# Redesigning a minibinder for a cystatin domain-containing protein

The target is a cystatin domain-containing protein from Flavobacteriales.

Target sequence: MSNETVSKQNTIVGGWTAYGPLTTSDRIVFDEATKNGQILGVDYTPEEVSTQVVAGMNYRFLCTAKPVAPQPIQFKAIVEIYKSLEGSLHVTGIQRL

Starting binder sequence: PSPAEIRALRRERRYLKRLLKMLRRKLAKAIAKDKNGDPKIEKRIANIREVIGKAEAALREAEALLAQ

All structures and binding outcomes here are computed predictions, and none has been measured.

1. If we change the binder's Glu12 to Leu and Ala57 to Glu, should we expect it to improve? Yes, improvement is predicted. On the first helix, Glu12 only grazes the target's Gly14 and Gly15, whereas leucine settles against Gly15, whose exposed backbone may suit a nonpolar neighbour. Position 57, on the second helix, makes no lasting contact either way. Neither change can be credited alone, and both enter the parent sequence, the best design so far, on which each new round builds.

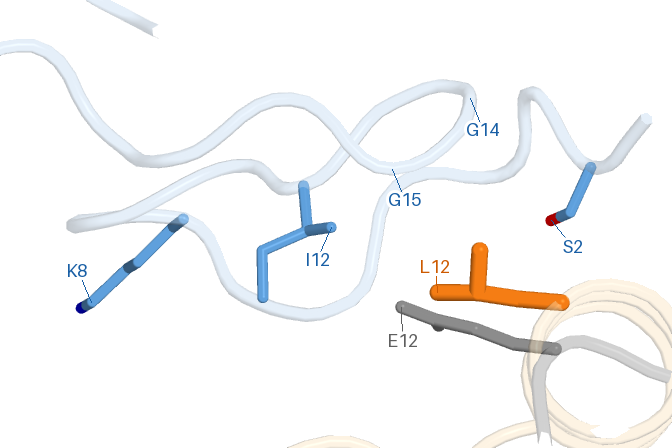
Glu12 to Leu, with the old side chain in gray, the new one in orange, and target residues including Gly14 and Gly15 in blue. In every panel, a dashed line is a polar contact in that particular model; the discussion ignores those that don't recur across predictions.

2. Is binding preserved when we change Arg44 to Met and Val51 to Leu, both on the second helix? No, predicted binding is greatly reduced. Methionine touches the target's Glu86 but cannot keep arginine's salt bridge to it. Leu51 retains valine's contacts with target Gly56 and Leu85 and adds Met57. The binder shifts, its Met22 gaining target Ala55 while its Leu23 loses target Leu85. Extra bulk at 51 may be displacing it, though the changes are not separated.

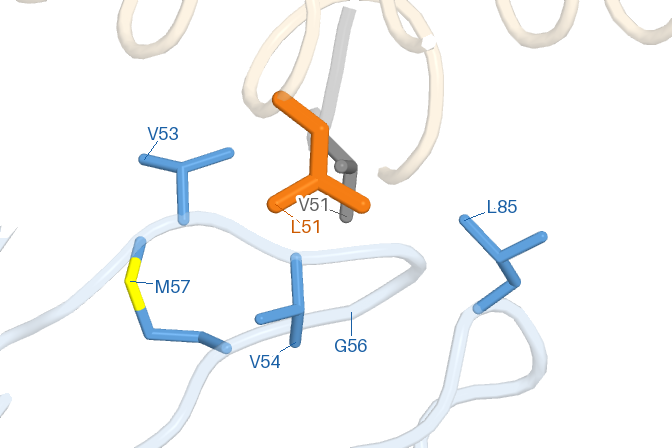
Val51 to Leu, beside the target's Gly56, Met57 and Leu85.

3. How would you rate Leu9 to Val with Leu65 to Met? Most likely neutral, by the prediction. Position 9, on the first helix, has no regular partner with either side chain. Leu65, near the end of the second, rests on the target's Val6, and methionine gives up that contact at no evident cost. The parent sequence stays, as it does after any tie or decline.

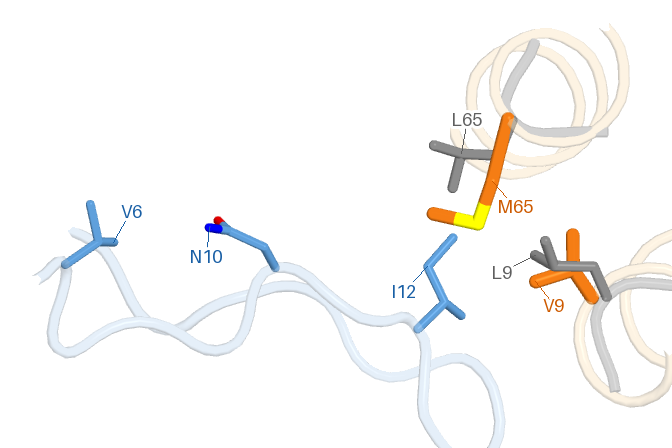
Leu65 to Met and Leu9 to Val, with the target's Val6, Asn10 and Ile12.

4. Do Arg11 to His, Lys43 to Asp and Ala55 to Ser make a better binder? No, a worse one is predicted. Positions 11 and 43 have no stable hold on the target before or after, and serine at 55 brushes target Val53 just as alanine does. The binder loses positive charge, but the contacts do not explain the decline.

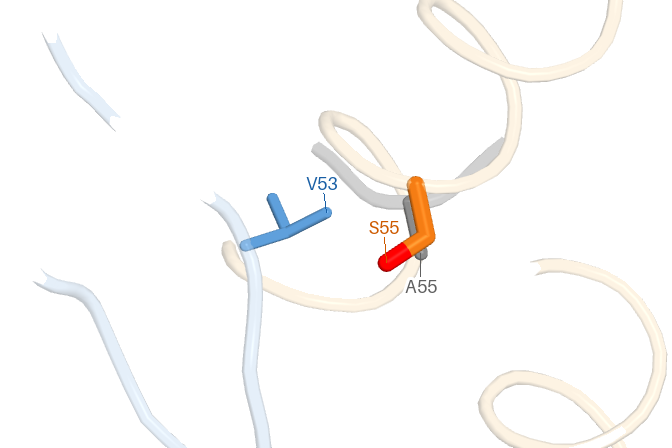
Ala55 to Ser, beside the target's Val53.

5. With Tyr15 to Trp, Arg44 to His and Ile48 to Phe, does the binder hold more tightly or more loosely than the parent sequence? Much more loosely, in the model. Light touches become firmer ones as Trp15 meets the target's Val54 and Phe48 meets its Leu85, and binder Leu9 and Leu65 both gain target Ile12. However, His44 touches target Glu86 without a salt bridge, and binder Lys26 loses target Leu85. The larger rings may disturb the fit even while making contacts of their own.

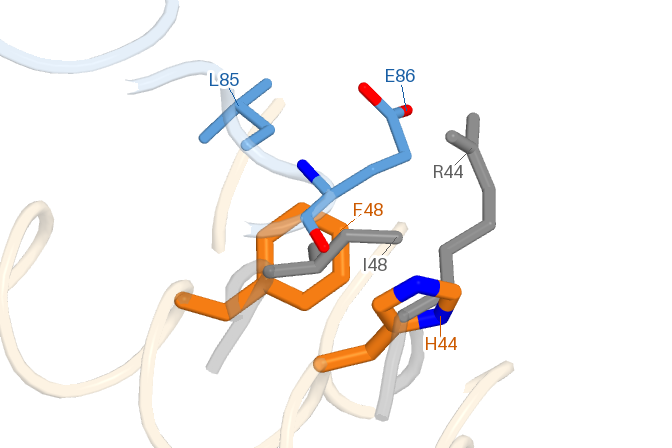
Arg44 to His and Ile48 to Phe, with the target's Leu85 and Glu86.

6. Compared with the parent sequence, does a version with Leu12 to Ile, Leu23 to Ile and Ala55 to Phe bind better? No, computed binding declines steeply. In the parent, Leu12 lies on target Gly15, Leu23 lies on target Leu85, and Ala55 just reaches target Val53. The variant cannot be placed reliably, so its contacts are unknown. Isoleucine branches closer to the backbone than leucine, and phenylalanine is far larger than alanine, so any of the three could spoil the fit.

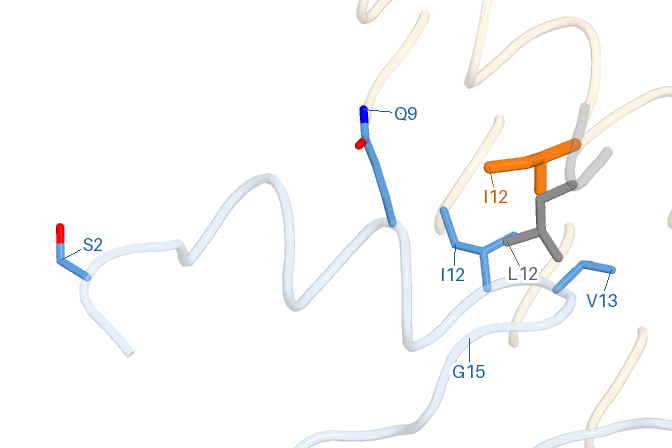
Leu12 to Ile, with the target's Ile12, Val13 and Gly15.

7. If we introduce Glu5 to Lys and Leu65 to Gln, should we expect a gain? No, expect no meaningful difference. The charge reversal at position 5 falls on a residue that does not engage the target. Glutamine at 65 drops the contact with target Val6, as methionine does in round 3, again suggesting that this contact is dispensable.

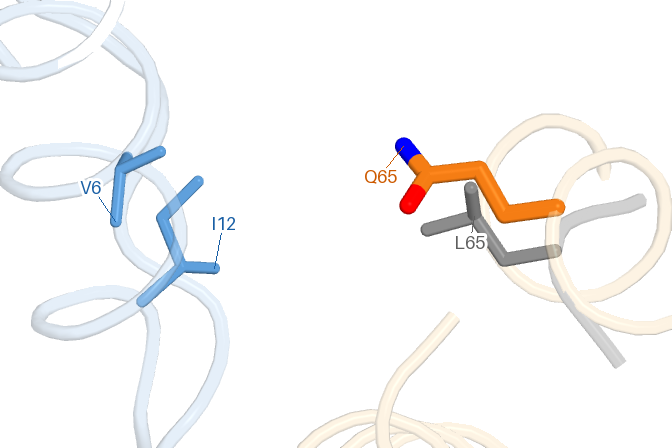
Leu65 to Gln, with the target's Val6 and Ile12.

8. Is binding preserved with Leu9 to Tyr, Leu19 to Trp and Val51 to Leu? No, it is predicted to fall sharply. The parent's Leu9 lacks a steady partner, but Leu19, on the first helix, sits against target Val53 and Val54, and Val51 against target Gly56 and Leu85. No dependable arrangement emerges for the variant. Enlarging two side chains that already meet the target plausibly crowds its loop from Val54 to Gly56.

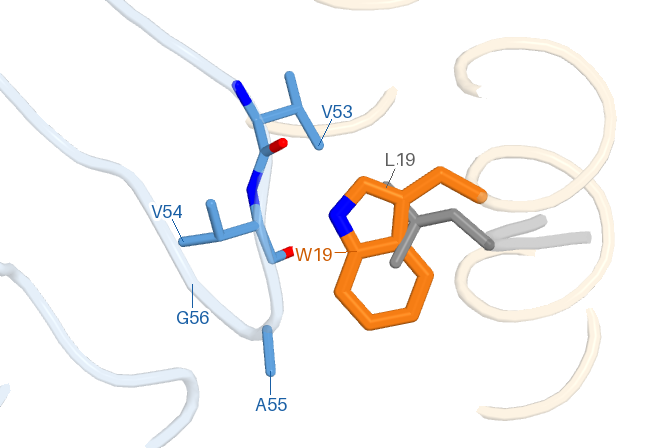
Leu19 to Trp, with the target's Val53, Val54, Ala55 and Gly56.

9. How would you rate Leu12 to Glu together with Lys21 to Arg? The predicted effect is neutral. Restoring glutamate trades leucine's packing against target Gly15 for a faint touch on Gly14 and Gly15, while position 21 stays out of steady contact. This tempers round 1, since undoing the leucine costs nothing clear here and that earlier gain cannot simply be assigned to it.

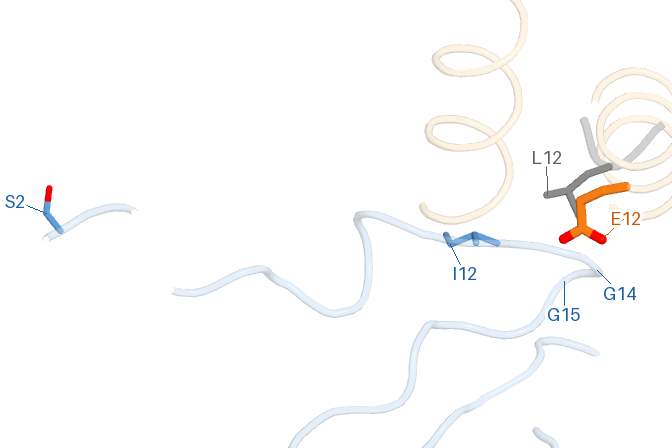
Leu12 to Glu, with the target's Ile12, Gly14 and Gly15.

10. Do Arg11 to Ser and Leu65 to Val make this a better binder? No, it is modelled as about the same. Neither arginine nor serine at 11 engages the target, and the shorter valine at 65 no longer holds target Val6. Losing the charge at 11 is tolerated here, so that loss alone seems unlikely to explain round 4.

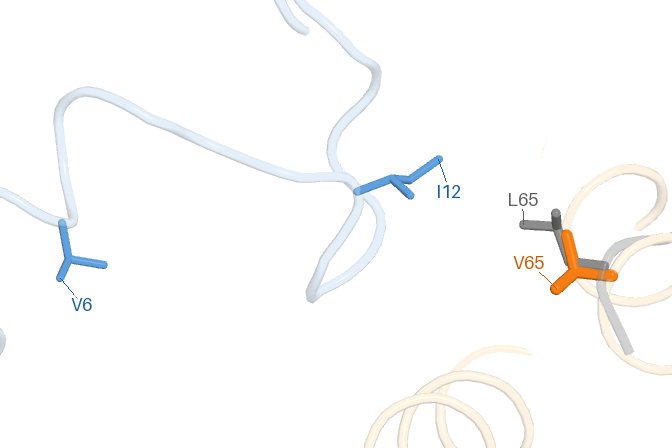
Leu65 to Val, with the target's Val6 and Ile12.

11. Do Ala8 to Tyr and Asn47 to Val tighten or loosen binding? Neither; the variant is expected to bind about as well as the parent sequence. Asn47, on the second helix, hydrogen-bonds to the backbone of target Leu85. Valine's side chain cannot, and instead leans on target Lys83 and Leu85. Tyr8 reaches target Ile12, where alanine has no partner, and the binder shifts. The new packing may offset the lost hydrogen bond.

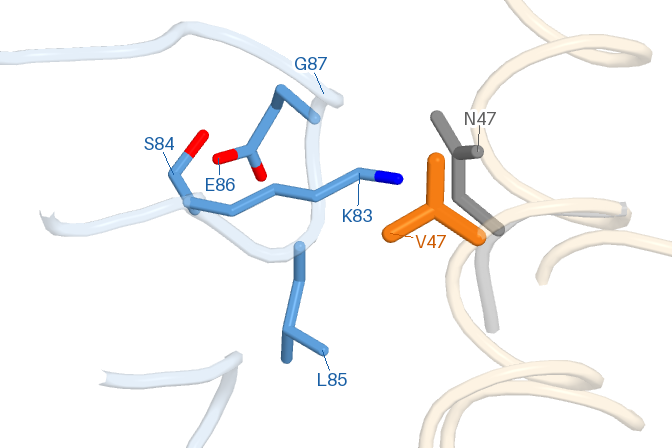
Asn47 to Val, beside the target's stretch from Lys83 to Gly87.

12. Against the parent sequence, does binding improve with Leu19 to Tyr and Leu65 to Val? No, a large decline is predicted. The parent's Leu19 contacts target Val53 and Val54 and its Leu65 contacts target Val6, but the variant yields no trustworthy placement. Because Val65 is tolerated in round 10, suspicion falls on Tyr19, whose rigid ring and polar tip may fit poorly against two valines.

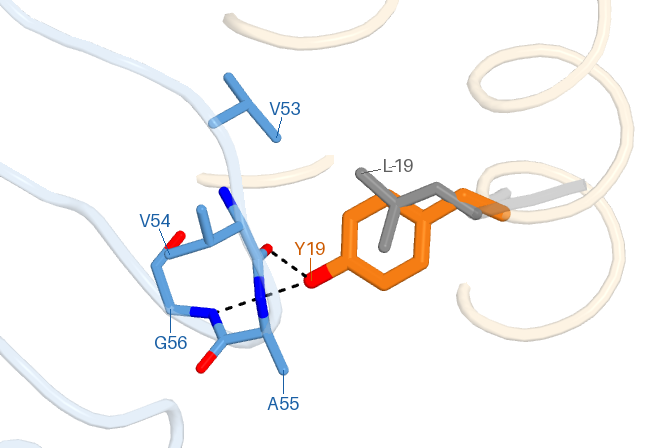
Leu19 to Tyr, with the target's Val53, Val54, Ala55 and Gly56.

13. If we change Tyr15 to Trp and Leu23 to Ala, should we expect improvement? No, expect a steep decline. Tryptophan presses on target Val53 and Val54, which tyrosine only skims, while alanine is too short to keep leucine's contact with target Leu85. The binder also moves. As in round 5, Trp15 arrives alongside a lost contact with Leu85, so the added bulk and the missing packing remain equally plausible causes.

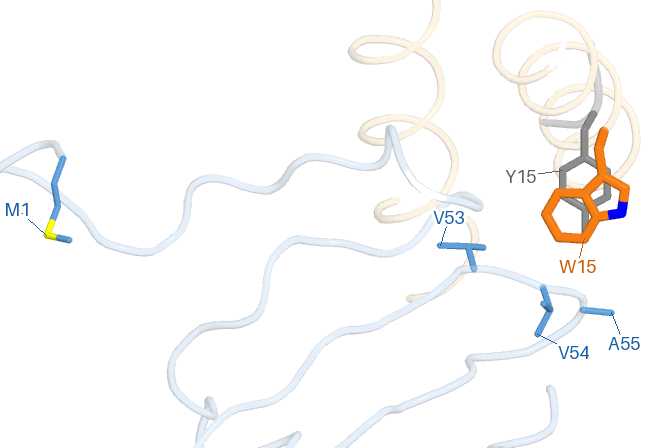
Tyr15 to Trp, with the target's Val53, Val54 and Ala55.

14. Is binding preserved with Ala8 to Lys and Leu19 to Met? No, it is much reduced in the prediction. Position 8 has no lasting contact either way. Met19 keeps target Val54 but trades Val53 for Ala55, and the binder repositions, forming hydrogen bonds from its Asn47 to target Lys83 and from its Glu50 to target Ser25. These evidently do not compensate. Since methionine is also nonpolar, leucine's branched shape may be what matters at 19.

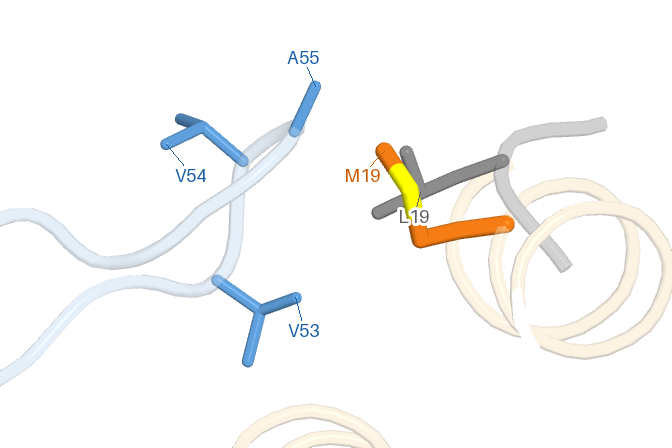
Leu19 to Met, with the target's Val53, Val54 and Ala55.

15. How would you rate Ala4 to Glu with Leu9 to Ile? Neutral, as far as the model can tell. Both positions lie early in the first helix, and neither holds the target before or after. This end of the binder seems able to absorb a new charge or a differently branched side chain.

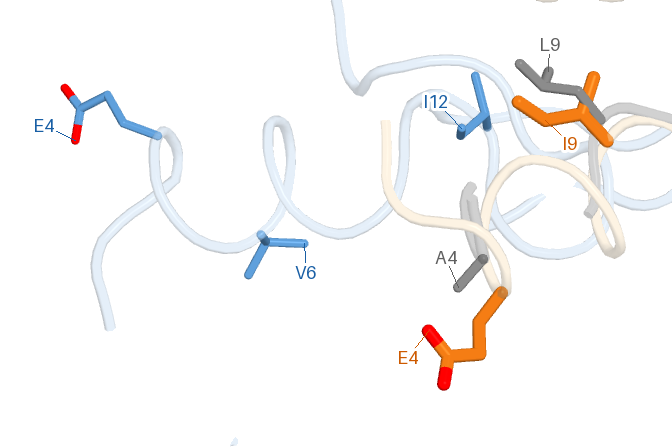
Leu9 to Ile and Ala4 to Glu, with the target's Glu4, Val6 and Ile12.

16. Do Leu12 to Ala and Ile48 to Arg make a better binder? No, the prediction is for a far worse one. In the parent sequence, Leu12 covers target Gly15 and Ile48 lightly touches target Leu85, whereas the variant's position is too uncertain to read. Alanine offers less packing surface, and arginine brings a long, charged side chain near a nonpolar target residue. Round 9 makes the arginine the likelier problem, without isolating it.

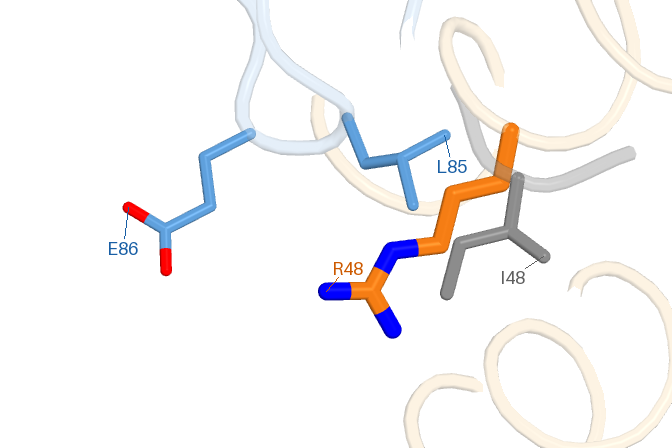
Ile48 to Arg, with the target's Leu85 and Glu86.

17. Relative to the parent sequence, is binding tighter or looser with Ala8 to His, Leu9 to Ile and Arg44 to Leu? Neither; predicted binding is about level. Leu44 replaces the salt bridge to target Glu86 with packing against Leu85 and Glu86. His8 grazes target Val13, Ile9 stays unengaged, and the binder shifts, its Glu61 meeting target Asn10. The salt bridge appears replaceable, so its loss alone is a poor explanation for rounds 2 and 5.

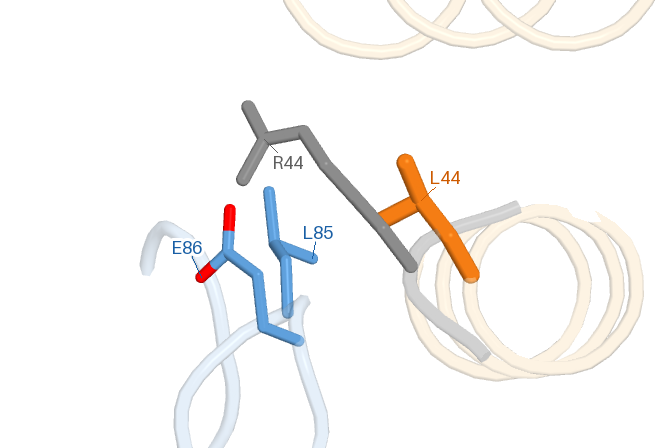
Arg44 to Leu, with the target's Leu85 and Glu86.

18. Compared with the parent sequence, does binding improve with Arg44 to Val, Glu61 to Asp and Leu65 to Gln? Yes, predicted binding improves, and all three changes are kept. Val44 gives up the salt bridge and only skims target Leu85 and Glu86. Asp61 lightly touches target Asn10, Thr11 and Ile12, where glutamate has no steady partner, and Gln65 leaves target Val6 to brush Asn10 and Ile12. Polar side chains may suit the target's Asn10 and Thr11, but Gln65 brings no gain in round 7, and such faint contacts do not fully explain the result.

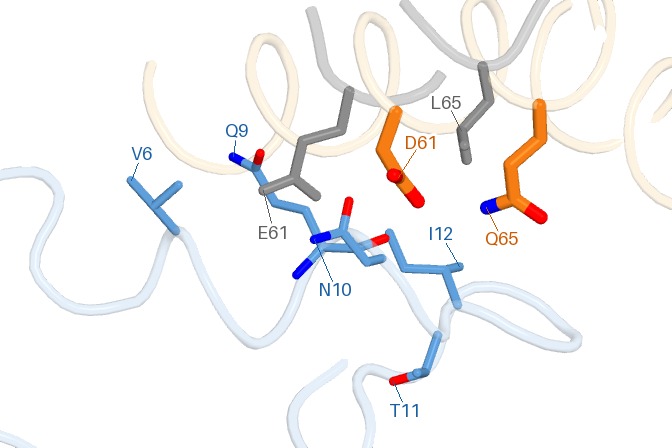
Glu61 to Asp and Leu65 to Gln, with the target's Val6, Asn10, Thr11 and Ile12.

The best design overall comes from round 18 and carries Glu12 to Leu, Arg44 to Val, Ala57 to Glu, Glu61 to Asp and Leu65 to Gln. It is predicted to bind far better than the starting design, and its interface is modelled with confidence.

Final binder sequence: PSPAEIRALRRLRRYLKRLLKMLRRKLAKAIAKDKNGDPKIEKVIANIREVIGKAEEALRDAEAQLAQ

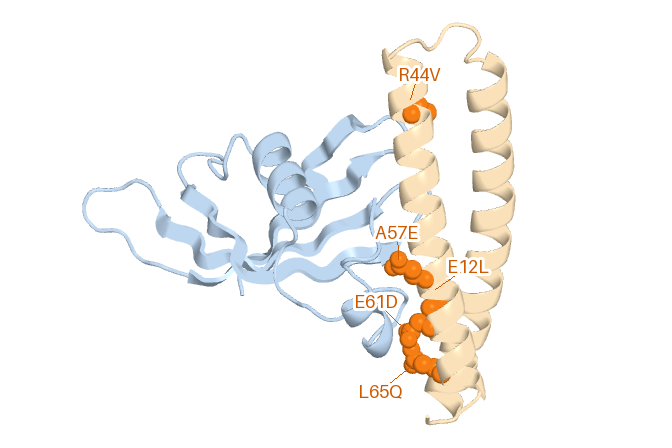
The whole final complex, with the target in pale blue, the binder in pale orange, and side chains that differ from the start as orange spheres.

The predictions favor a binder that fits closely around two mostly nonpolar parts of the target, the stretch from Val53 to Met57 and the loop residue Leu85. On the first, binder Leu19 covers target Val53, Val54 and Ala55, binder Met22 meets target Ala55, binder Lys54 lies against target Val53 and Met57, and binder Ala55 meets target Val53. Around target Leu85 gather the binder's Leu23, Lys26, Ile48 and Val51, the last also touching target Gly56. Binder Asn47 adds a hydrogen bond to the Leu85 backbone, though valine is tolerated there alongside Tyr8.

Within the binder, the predictions favor keeping leucine at 19 and 23, isoleucine at 48, valine at 51 and alanine at 55. Every variant altering one of these fares worse, although always in company with other changes. The edges are more forgiving: position 44 can do without its salt bridge, and the best model combines valine there with Leu12, Glu57 and the polar Asp61 and Gln65. The predictions argue against aromatic rings or methionine at 19, tryptophan at 15, a shortened side chain at 23, and added bulk at 48, 51 or 55, even when such a change creates new contacts.